# Mutating a minibinder against a bacterial Protein NO VEIN C-terminal domain-containing protein

Target sequence: MDNTNRGEIGEHFLRRYLVRNGMSVSSESRTDPTDLIIENRRFEVKTASEDVGGNFQFNHVRLDRRYDYLLCLGISPSSIWFNAWRKGEVAEERAGSLVRMAEGQSVTFKLTKRLADMRPIEALPEWVRTTLADES

Starting minibinder: MKKAVKKALKLIEEFEDKHPDFPEIADIMYQLLYYFLSQGDKGAKERFERRLRKLFKDDPEKYEKGYELMEKIVSLFE

A model of the two together, with the target as the first chain:
């Protein structure tokens, strides 16, 4: 199963979840199916499942795309998890080490997070409210 | 397979619209769909059925609605 289907599931969940929690969400699906605009900020979304080691491997993180935040959505058998960072923080490796993936047409990175480094999805709406309000 | 995924997402959306008081069932179905597609796991239905039973052990209506939705989704990939 390719990454397009998995990304679509994650984006669809996030849109419904955040709208249900009172937020403005739209998508630029014609340009990039993983792009969401949440409260007028551009989010790059990466989705991964929990691996056998209890980690999430967020593949193909890009620094050459136009977005304000990286949102990593972790799907485990018991729960849905997230973490999110400003693009600048990701570029400075404050979200964690960026491991360059095999050479292709685009430079992409793997970002690995342990389950303990993730937040429960129920904390995402308040994170959005407080983080985006503080940027004014 | 893309067609089945889109149909599954539509089923979850329709369920959420009809049952806004049961949002946790929709959230569980996104997890089921993701794992079923990612791992091709034959035991995914049993795993998520046990989760529904545990979460809704005191609410048989939610359990039955969740089970019905789960069966519809799984059947798209048979």
């Amino acid at each position: 199963m390719d990454n397009t289907n998995r990304g679509e599931i994650g984006e669809h969940f996030l849109r419904r979840y955040l709208v249900r929690n009172g937020m403005s969400v739209s998508s630029e699906s014609r340009t990039d199916p993983t792009d969401l605009i949440i409260e007028n900020r551009r989010f790059e979304v990466k989705t991964a499942s929990e691996d056998v080691g209890g980690n999430f491997q967020f593949n193909h993180v890009r620094l050459d795309r136009r977005y304000d935040y990286l949102l990593c959505l972790g799907i485990s058998p018991s729960s849905i998890w997230f973490n999110a960072w400003r693009k600048g923080e990701v570029a400075e490796e404050r979200a964690g080490s960026l491991v360059r993936m095999a050479e292709g047409q685009s430079v992409t990175f793997k970002l690995t997070k342990r389950l303990a480094d993730m937040r429960p999805i129920e904390a995402l709406p308040e994170w959005v409210r407080t983080t985006l309000a503080d940027e004014s | 397979m893309k067609k089945a995924v889109k149909k599954a997402l539509k089923l979850i959306e329709e369920f959420e619209d009809k049952h806004p008081d049961f949002p946790e069932i929709a959230d569980i179905m996104y997890q089921l769909l993701y794992y079923f597609l990612s791992q091709g796991d034959k035991g995914a239905k049993e795993r998520f059925e046990r989760r529904l039973r545990k979460l809704f052990k005191d609410d048989p209506e939610k359990y039955e609605k969740g089970y019905e939705l789960m069966e519809k989704i799984v059947s798209l990939f048979e």

Nothing here was measured: the structures and all effects on binding are a model's predictions.

## Step 1

Lys2Glu + Tyr34Leu + Arg51Asn comes out behind the starting design in the prediction. In the binder's second helix, Tyr34 lies against target Arg6, Ile9, Ile75 and the Thr47–Ser49 strand, hydrogen-bonding to the Thr47 backbone. Leucine cannot reach that strand, a plausible cause of the drop. Asn51 also gives up backbone hydrogen bonds to target Pro77 and Ser78, while position 2 stays marginal.

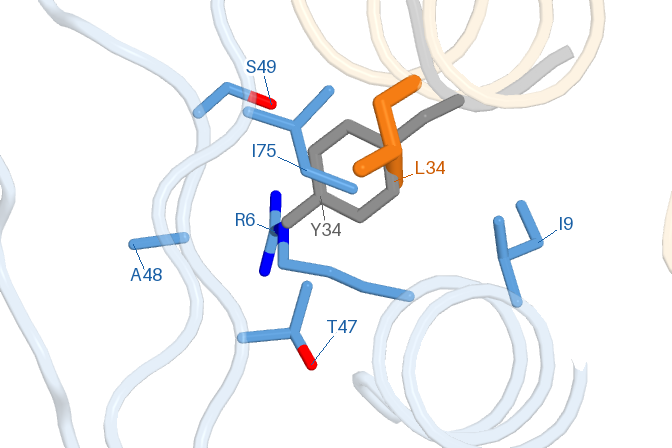
Tyr34Leu near target Arg6, Ile9, Thr47–Ser49 and Ile75, with the old side chain gray, the new one orange and target residues blue. The close-ups each come from a single predicted structure, whose polar contacts are dashed; only those that persist from model to model count as bonds in the text.

## Step 2

Gln39Glu is predicted to be neutral. Glutamate gains a hydrogen bond to target Ser49 that glutamine lacks, but it brings no clear benefit, so the starting design stays.

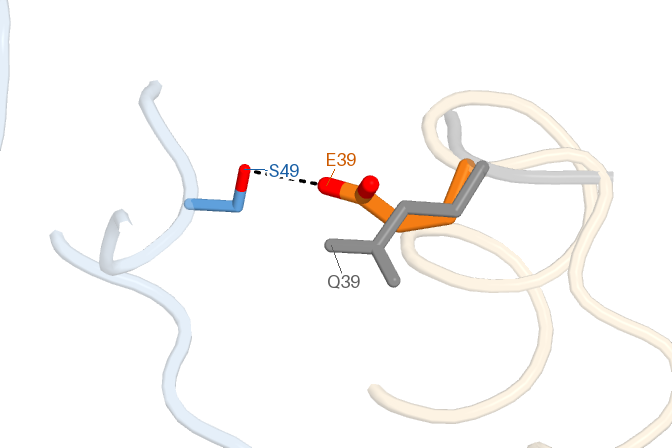
Gln39Glu beside target Ser49.

## Step 3

With Phe22Gln + Glu24Lys + Ser38Val + Arg51Val, computed binding goes up, and this becomes the best design so far. Val38 rests against target Arg6, which serine only grazes, and binder Gln39 and Phe48 now meet target Ser49 and Pro77, respectively. Positions 22 and 24 make no lasting contact, and Val51 drops arginine's hydrogen bonds. Closer nonpolar contact may explain the gain, though no single mutation can claim it.

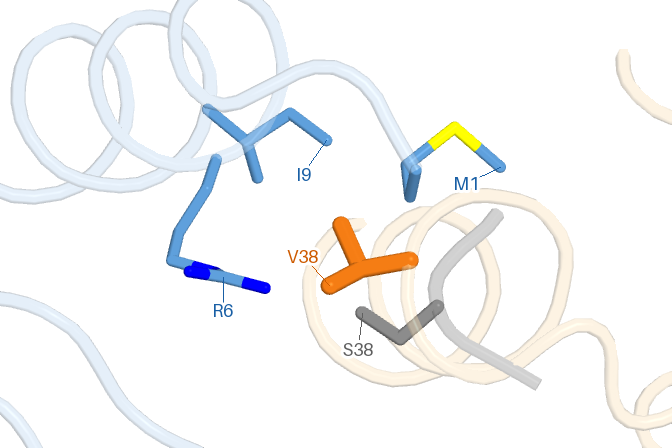
Ser38Val near target Met1, Arg6 and Ile9.

## Step 4

Gln31Ser + Gln39Glu + Val51Leu leaves predicted affinity about the same and is not kept. Ser31 retains a hydrogen bond to the target's Ser76 backbone but loses touch with Ile75, Ser79 and Ile80. Leu51 reaches target Pro77 and Ser78, possibly compensating, while Glu39 repeats glutamine's contacts.

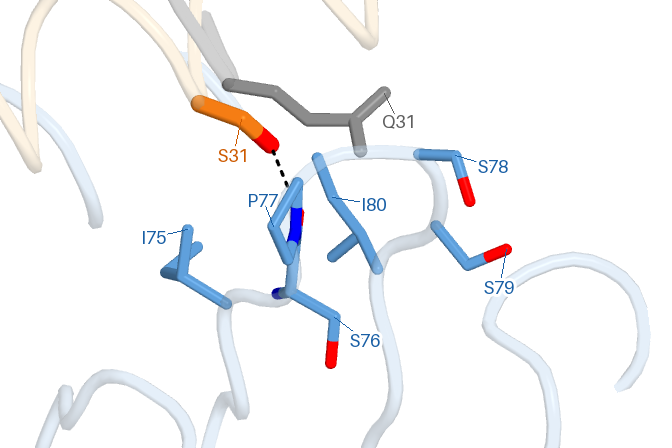
Gln31Ser beside target Ile75–Ile80.

## Step 5

Glu16Thr + Asp17Lys + Asp27Arg + Leu33Lys comes out far behind in the prediction. The model cannot place this variant reliably, so its contacts are unknown. The original acids form salt bridges with target Arg16 and Arg20, and Leu33 touches target Ile9. Bringing positive charge toward those arginines and that nonpolar side chain is probably unfavorable.

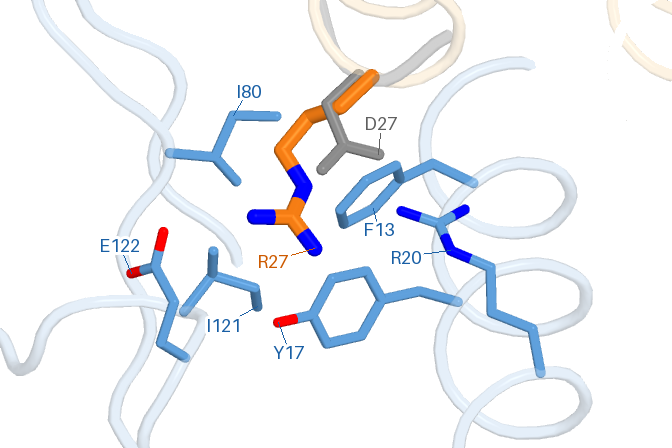
Asp27Arg, laid onto the earlier design's pose, near target Phe13, Arg20, Ile80 and Glu122.

## Step 6

Val51Tyr makes no real difference to computed binding, so valine stays. From the binder's third helix, tyrosine hydrogen-bonds to the target's Ser78 backbone, whereas valine only brushes Pro77. This edge of the interface seems to offer little reward.

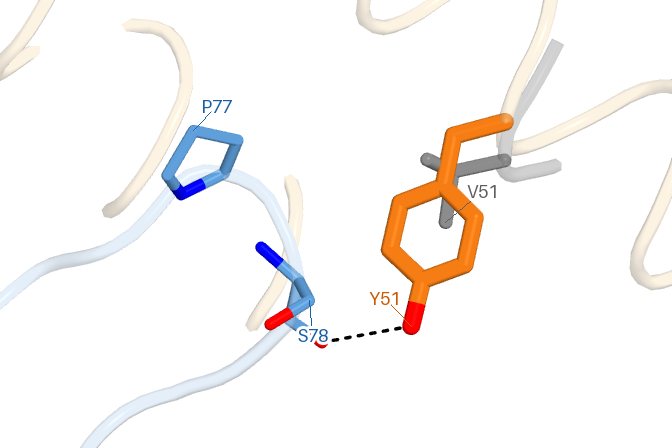
Val51Tyr near target Pro77 and Ser78.

## Step 7

Asp17Asn + Pro23Asp + Tyr35Met is predicted to be neutral and is set aside. Asn17 trades a salt bridge with target Arg16 for a hydrogen bond, while Asp23 gains a salt bridge with target Arg20. Met35 loses tyrosine's hydrogen bond to the target backbone but still covers Ile75, Ser76 and Pro77, suggesting that coverage matters more.

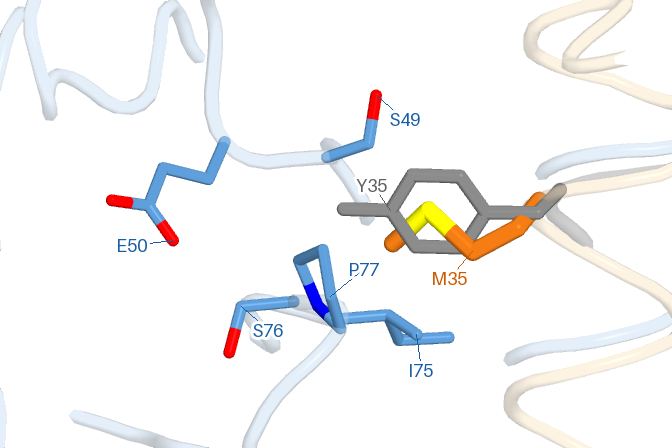
Tyr35Met against target Ile75, Ser76 and Pro77.

## Step 8

After Lys24Glu, predicted affinity is essentially unchanged. Neither side chain holds a contact with the target, which fits the indifference to charge. Lysine stays.

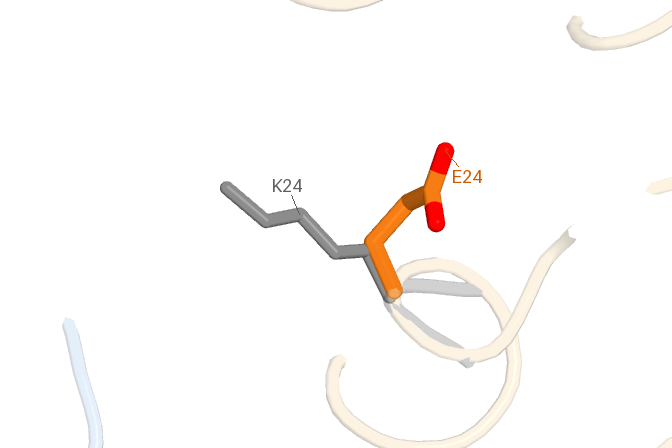
Lys24Glu, with no target residue close enough to draw.

## Step 9

Asp27Glu is predicted to be beneficial and joins the best design so far. Aspartate pairs with target Arg20. Glutamate, one methylene longer, instead lies against target Ile80 and hydrogen-bonds to its backbone and to Ser79. Reaching this strand apparently outweighs both the lost salt bridge and the like charge of nearby target Glu122.

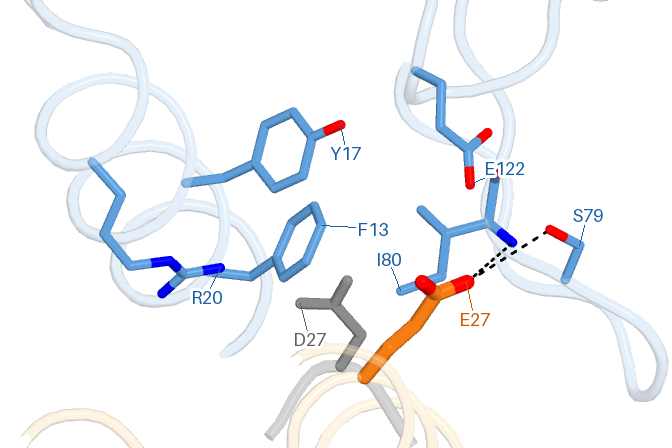
Asp27Glu among target Arg20, Ser79, Ile80 and Glu122.

## Step 10

With Glu16Asn + Glu27Phe + Tyr30Phe, computed binding goes down sharply. Asn16 cannot keep the salt bridges to target Arg16 and Arg20, and binder Lys6 and Asp17 lose theirs too. Phe27 meets target Phe13, Tyr17, Ile80 and Ile121 but forfeits glutamate's hydrogen bonds, while Phe30 lacks the hydroxyl that bonds to target His12. The added nonpolar contact seemingly cannot repay these polar losses.

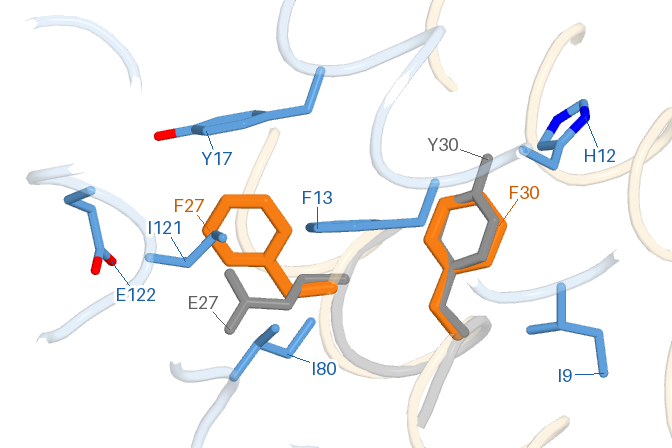
Glu27Phe and Tyr30Phe near target His12, Phe13, Tyr17, Ile80 and Ile121.

## Step 11

Val5Arg + Glu13Ser + Leu37Tyr comes out level in the prediction and is not adopted. Arg5 gains a salt bridge with target Glu8, and Tyr37 leans on target Asn5. Ser13 exchanges its salt bridge with target Arg16 for hydrogen bonds to His12 and Arg16, while binder Glu27 loses its hydrogen bonds. Gains and losses may cancel.

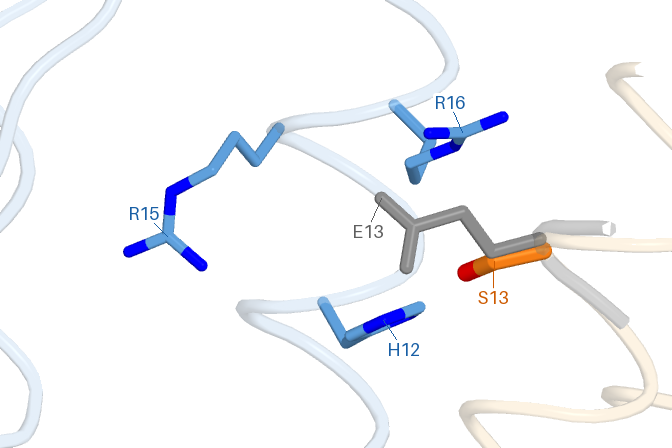
Glu13Ser near target His12, Arg15 and Arg16.

## Step 12

Predicted affinity holds steady with Val51Ala. Alanine loses even valine's faint contact with target Pro77, further evidence that this position contributes little. Valine is retained.

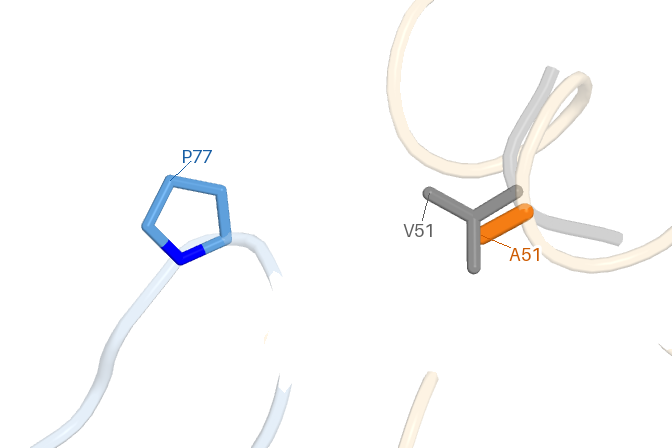
Val51Ala beside target Pro77.

## Step 13

Glu27Lys is predicted to be neutral, so glutamate stays. Lysine still reaches target Ser79 and Ile80 and turns the repulsion from Glu122 into a salt bridge, but loses the hydrogen bond to the Ile80 backbone. Since opposite charges fare alike, reach may matter more than charge.

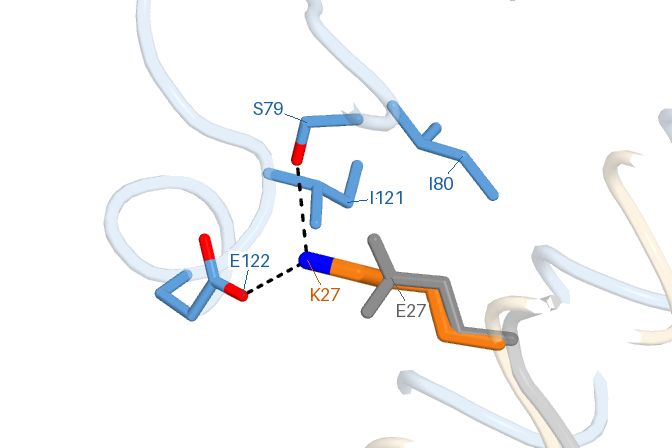
Glu27Lys near target Ser79, Ile80 and Glu122.

## Step 14

For Lys2Ser + Leu9Tyr + Gln31Phe + Tyr35Gln, predicted affinity is much lower. Gln35 abandons target Ile75–Pro77, and Phe31 cannot make glutamine's hydrogen bonds to the backbone there. Tyr9 shifts from target Glu8 toward Ile9, Ser2 makes no contact, and binder Lys6 loses its salt bridge. A weaker hold around target Pro77 is a likely contributor.

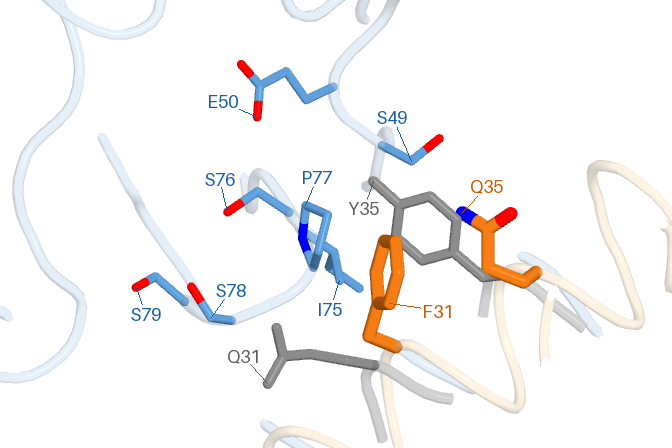
Gln31Phe and Tyr35Gln near target Ser49 and Ile75–Ser79.

## Step 15

Glu16Tyr + Tyr30Asn + Gln31Arg + Tyr34His is predicted to be strongly deleterious. Arg31 largely preserves glutamine's contacts. However, Tyr16 loses the salt bridges to the target arginines, Asn30 lets go of target His12, and His34 falls short of the target's Thr47–Ser49 strand, as leucine does in step 1. Any of these could contribute.

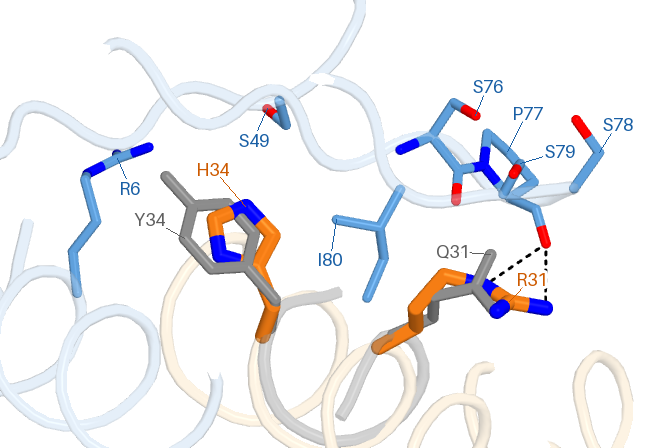
Gln31Arg and Tyr34His near target Arg6, Ser49 and Ser76–Ile80.

## Step 16

Glu13Asp + Glu27Gln + Gln39Glu comes out ahead in the prediction and becomes the best design so far. Asp13 keeps the salt bridge to target Arg16 and adds hydrogen bonds to Arg16 and His12, although binder Tyr30 loses its own bond to His12. Gln27 still reaches target Ser79 and Ile80 without placing a negative charge near Glu122. Glu39 stays on target Ser49 and is neutral alone in step 2, so the other mutations are likelier sources of the gain.

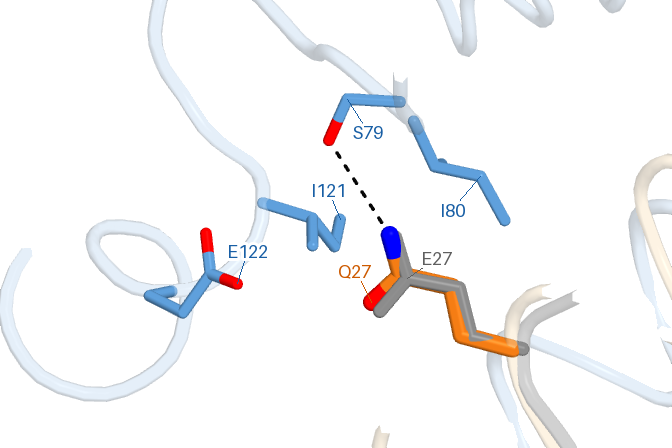
Glu27Gln near target Ser79, Ile80 and Glu122.

## Step 17

Computed binding goes down steeply with Tyr35Asp. Tyrosine covers target Ile75, Ser76 and Pro77 and hydrogen-bonds to the Ile75 backbone, whereas aspartate holds no contact at all. Binder Gln27 and Gln31 also lose hydrogen bonds. Together with the methionine and glutamine variants, this suggests a need for a large, mostly nonpolar side chain.

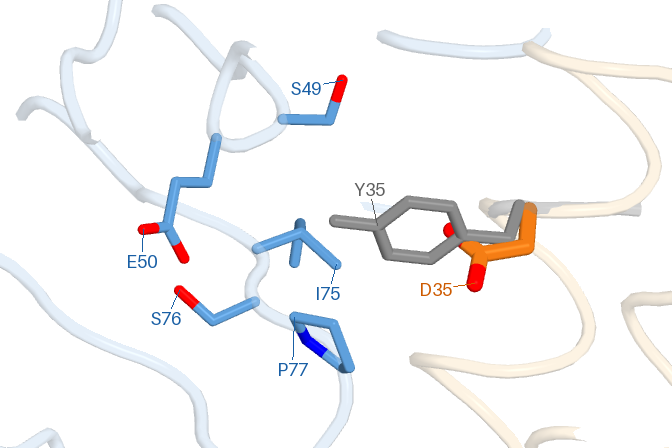
Tyr35Asp near target Ile75, Ser76 and Pro77.

## Step 18

Leu9Phe + Glu16Lys + Tyr30Phe gives lower predicted affinity. The new rings find extra contact, Phe9 with target Phe13 and Arg16, and Phe30 with target Ile9, Leu73, Ile75 and Ile80. But Lys16 loses the salt bridge to target Arg16 and puts a positive charge beside Arg20, while binder Lys6 and Asp17 lose their salt bridges. The poorer charge pairing probably dominates.

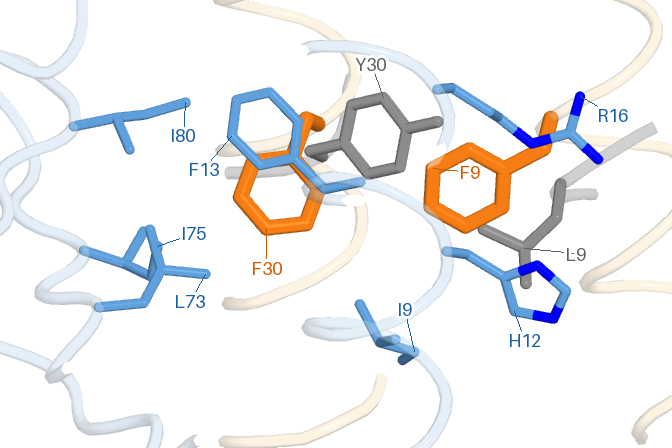
Leu9Phe and Tyr30Phe near target Ile9, His12, Phe13, Arg16, Leu73, Ile75 and Ile80.

## The final design

The best design overall comes from step 16 and is far ahead of the start in the prediction, with a confidently modelled interface. It carries Glu13Asp + Phe22Gln + Glu24Lys + Asp27Gln + Ser38Val + Gln39Glu + Arg51Val.

Final sequence: MKKAVKKALKLIDEFEDKHPDQPKIAQIMYQLLYYFLVEGDKGAKERFERVLRKLFKDDPEKYEKGYELMEKIVSLFE

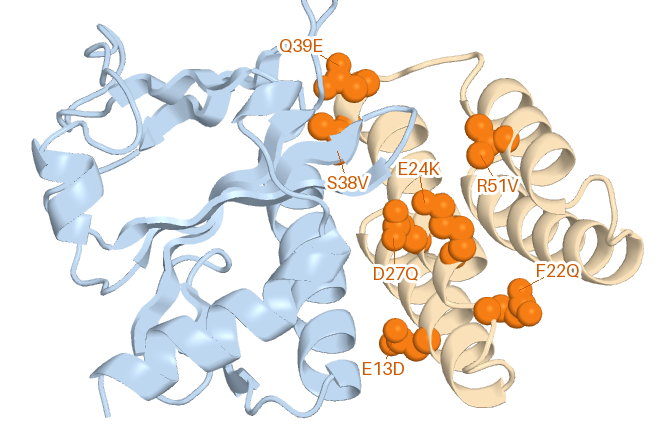
The final complex, with the target pale blue, the binder pale orange and side chains that differ from the start as orange spheres.

## What this target wants

The predictions favor large side chains in the middle of the binder's second helix. Position 35 has the clearest case: tyrosine covers target Ile75–Pro77, and methionine appears tolerable. Tyr34 spans target Arg6 and the Thr47–Ser49 strand, Tyr30 meets target His12 and Phe13, and Gln31 hydrogen-bonds to the target backbone around Ser76. At position 27, a polar side chain that reaches target Ser79 and Ile80 is favored, with glutamate, lysine and glutamine all accommodated.

On the binder's first helix, the predictions favor acids at 13, 16 and 17 facing the target's Arg16 and Arg20 patch, with Lys6 and Leu9 beside target Glu8. Every variant replacing Glu16 falls behind, though always alongside other mutations.

The changes to avoid, going by the predictions, are short polar residues at 35, smaller side chains at 34, positive charge at 16, and trading the polar network for aromatic bulk. Binder positions 24, 39 and 51 look tolerant, and an extra hydrogen bond at 39 or 51 brings no clear predicted gain by itself.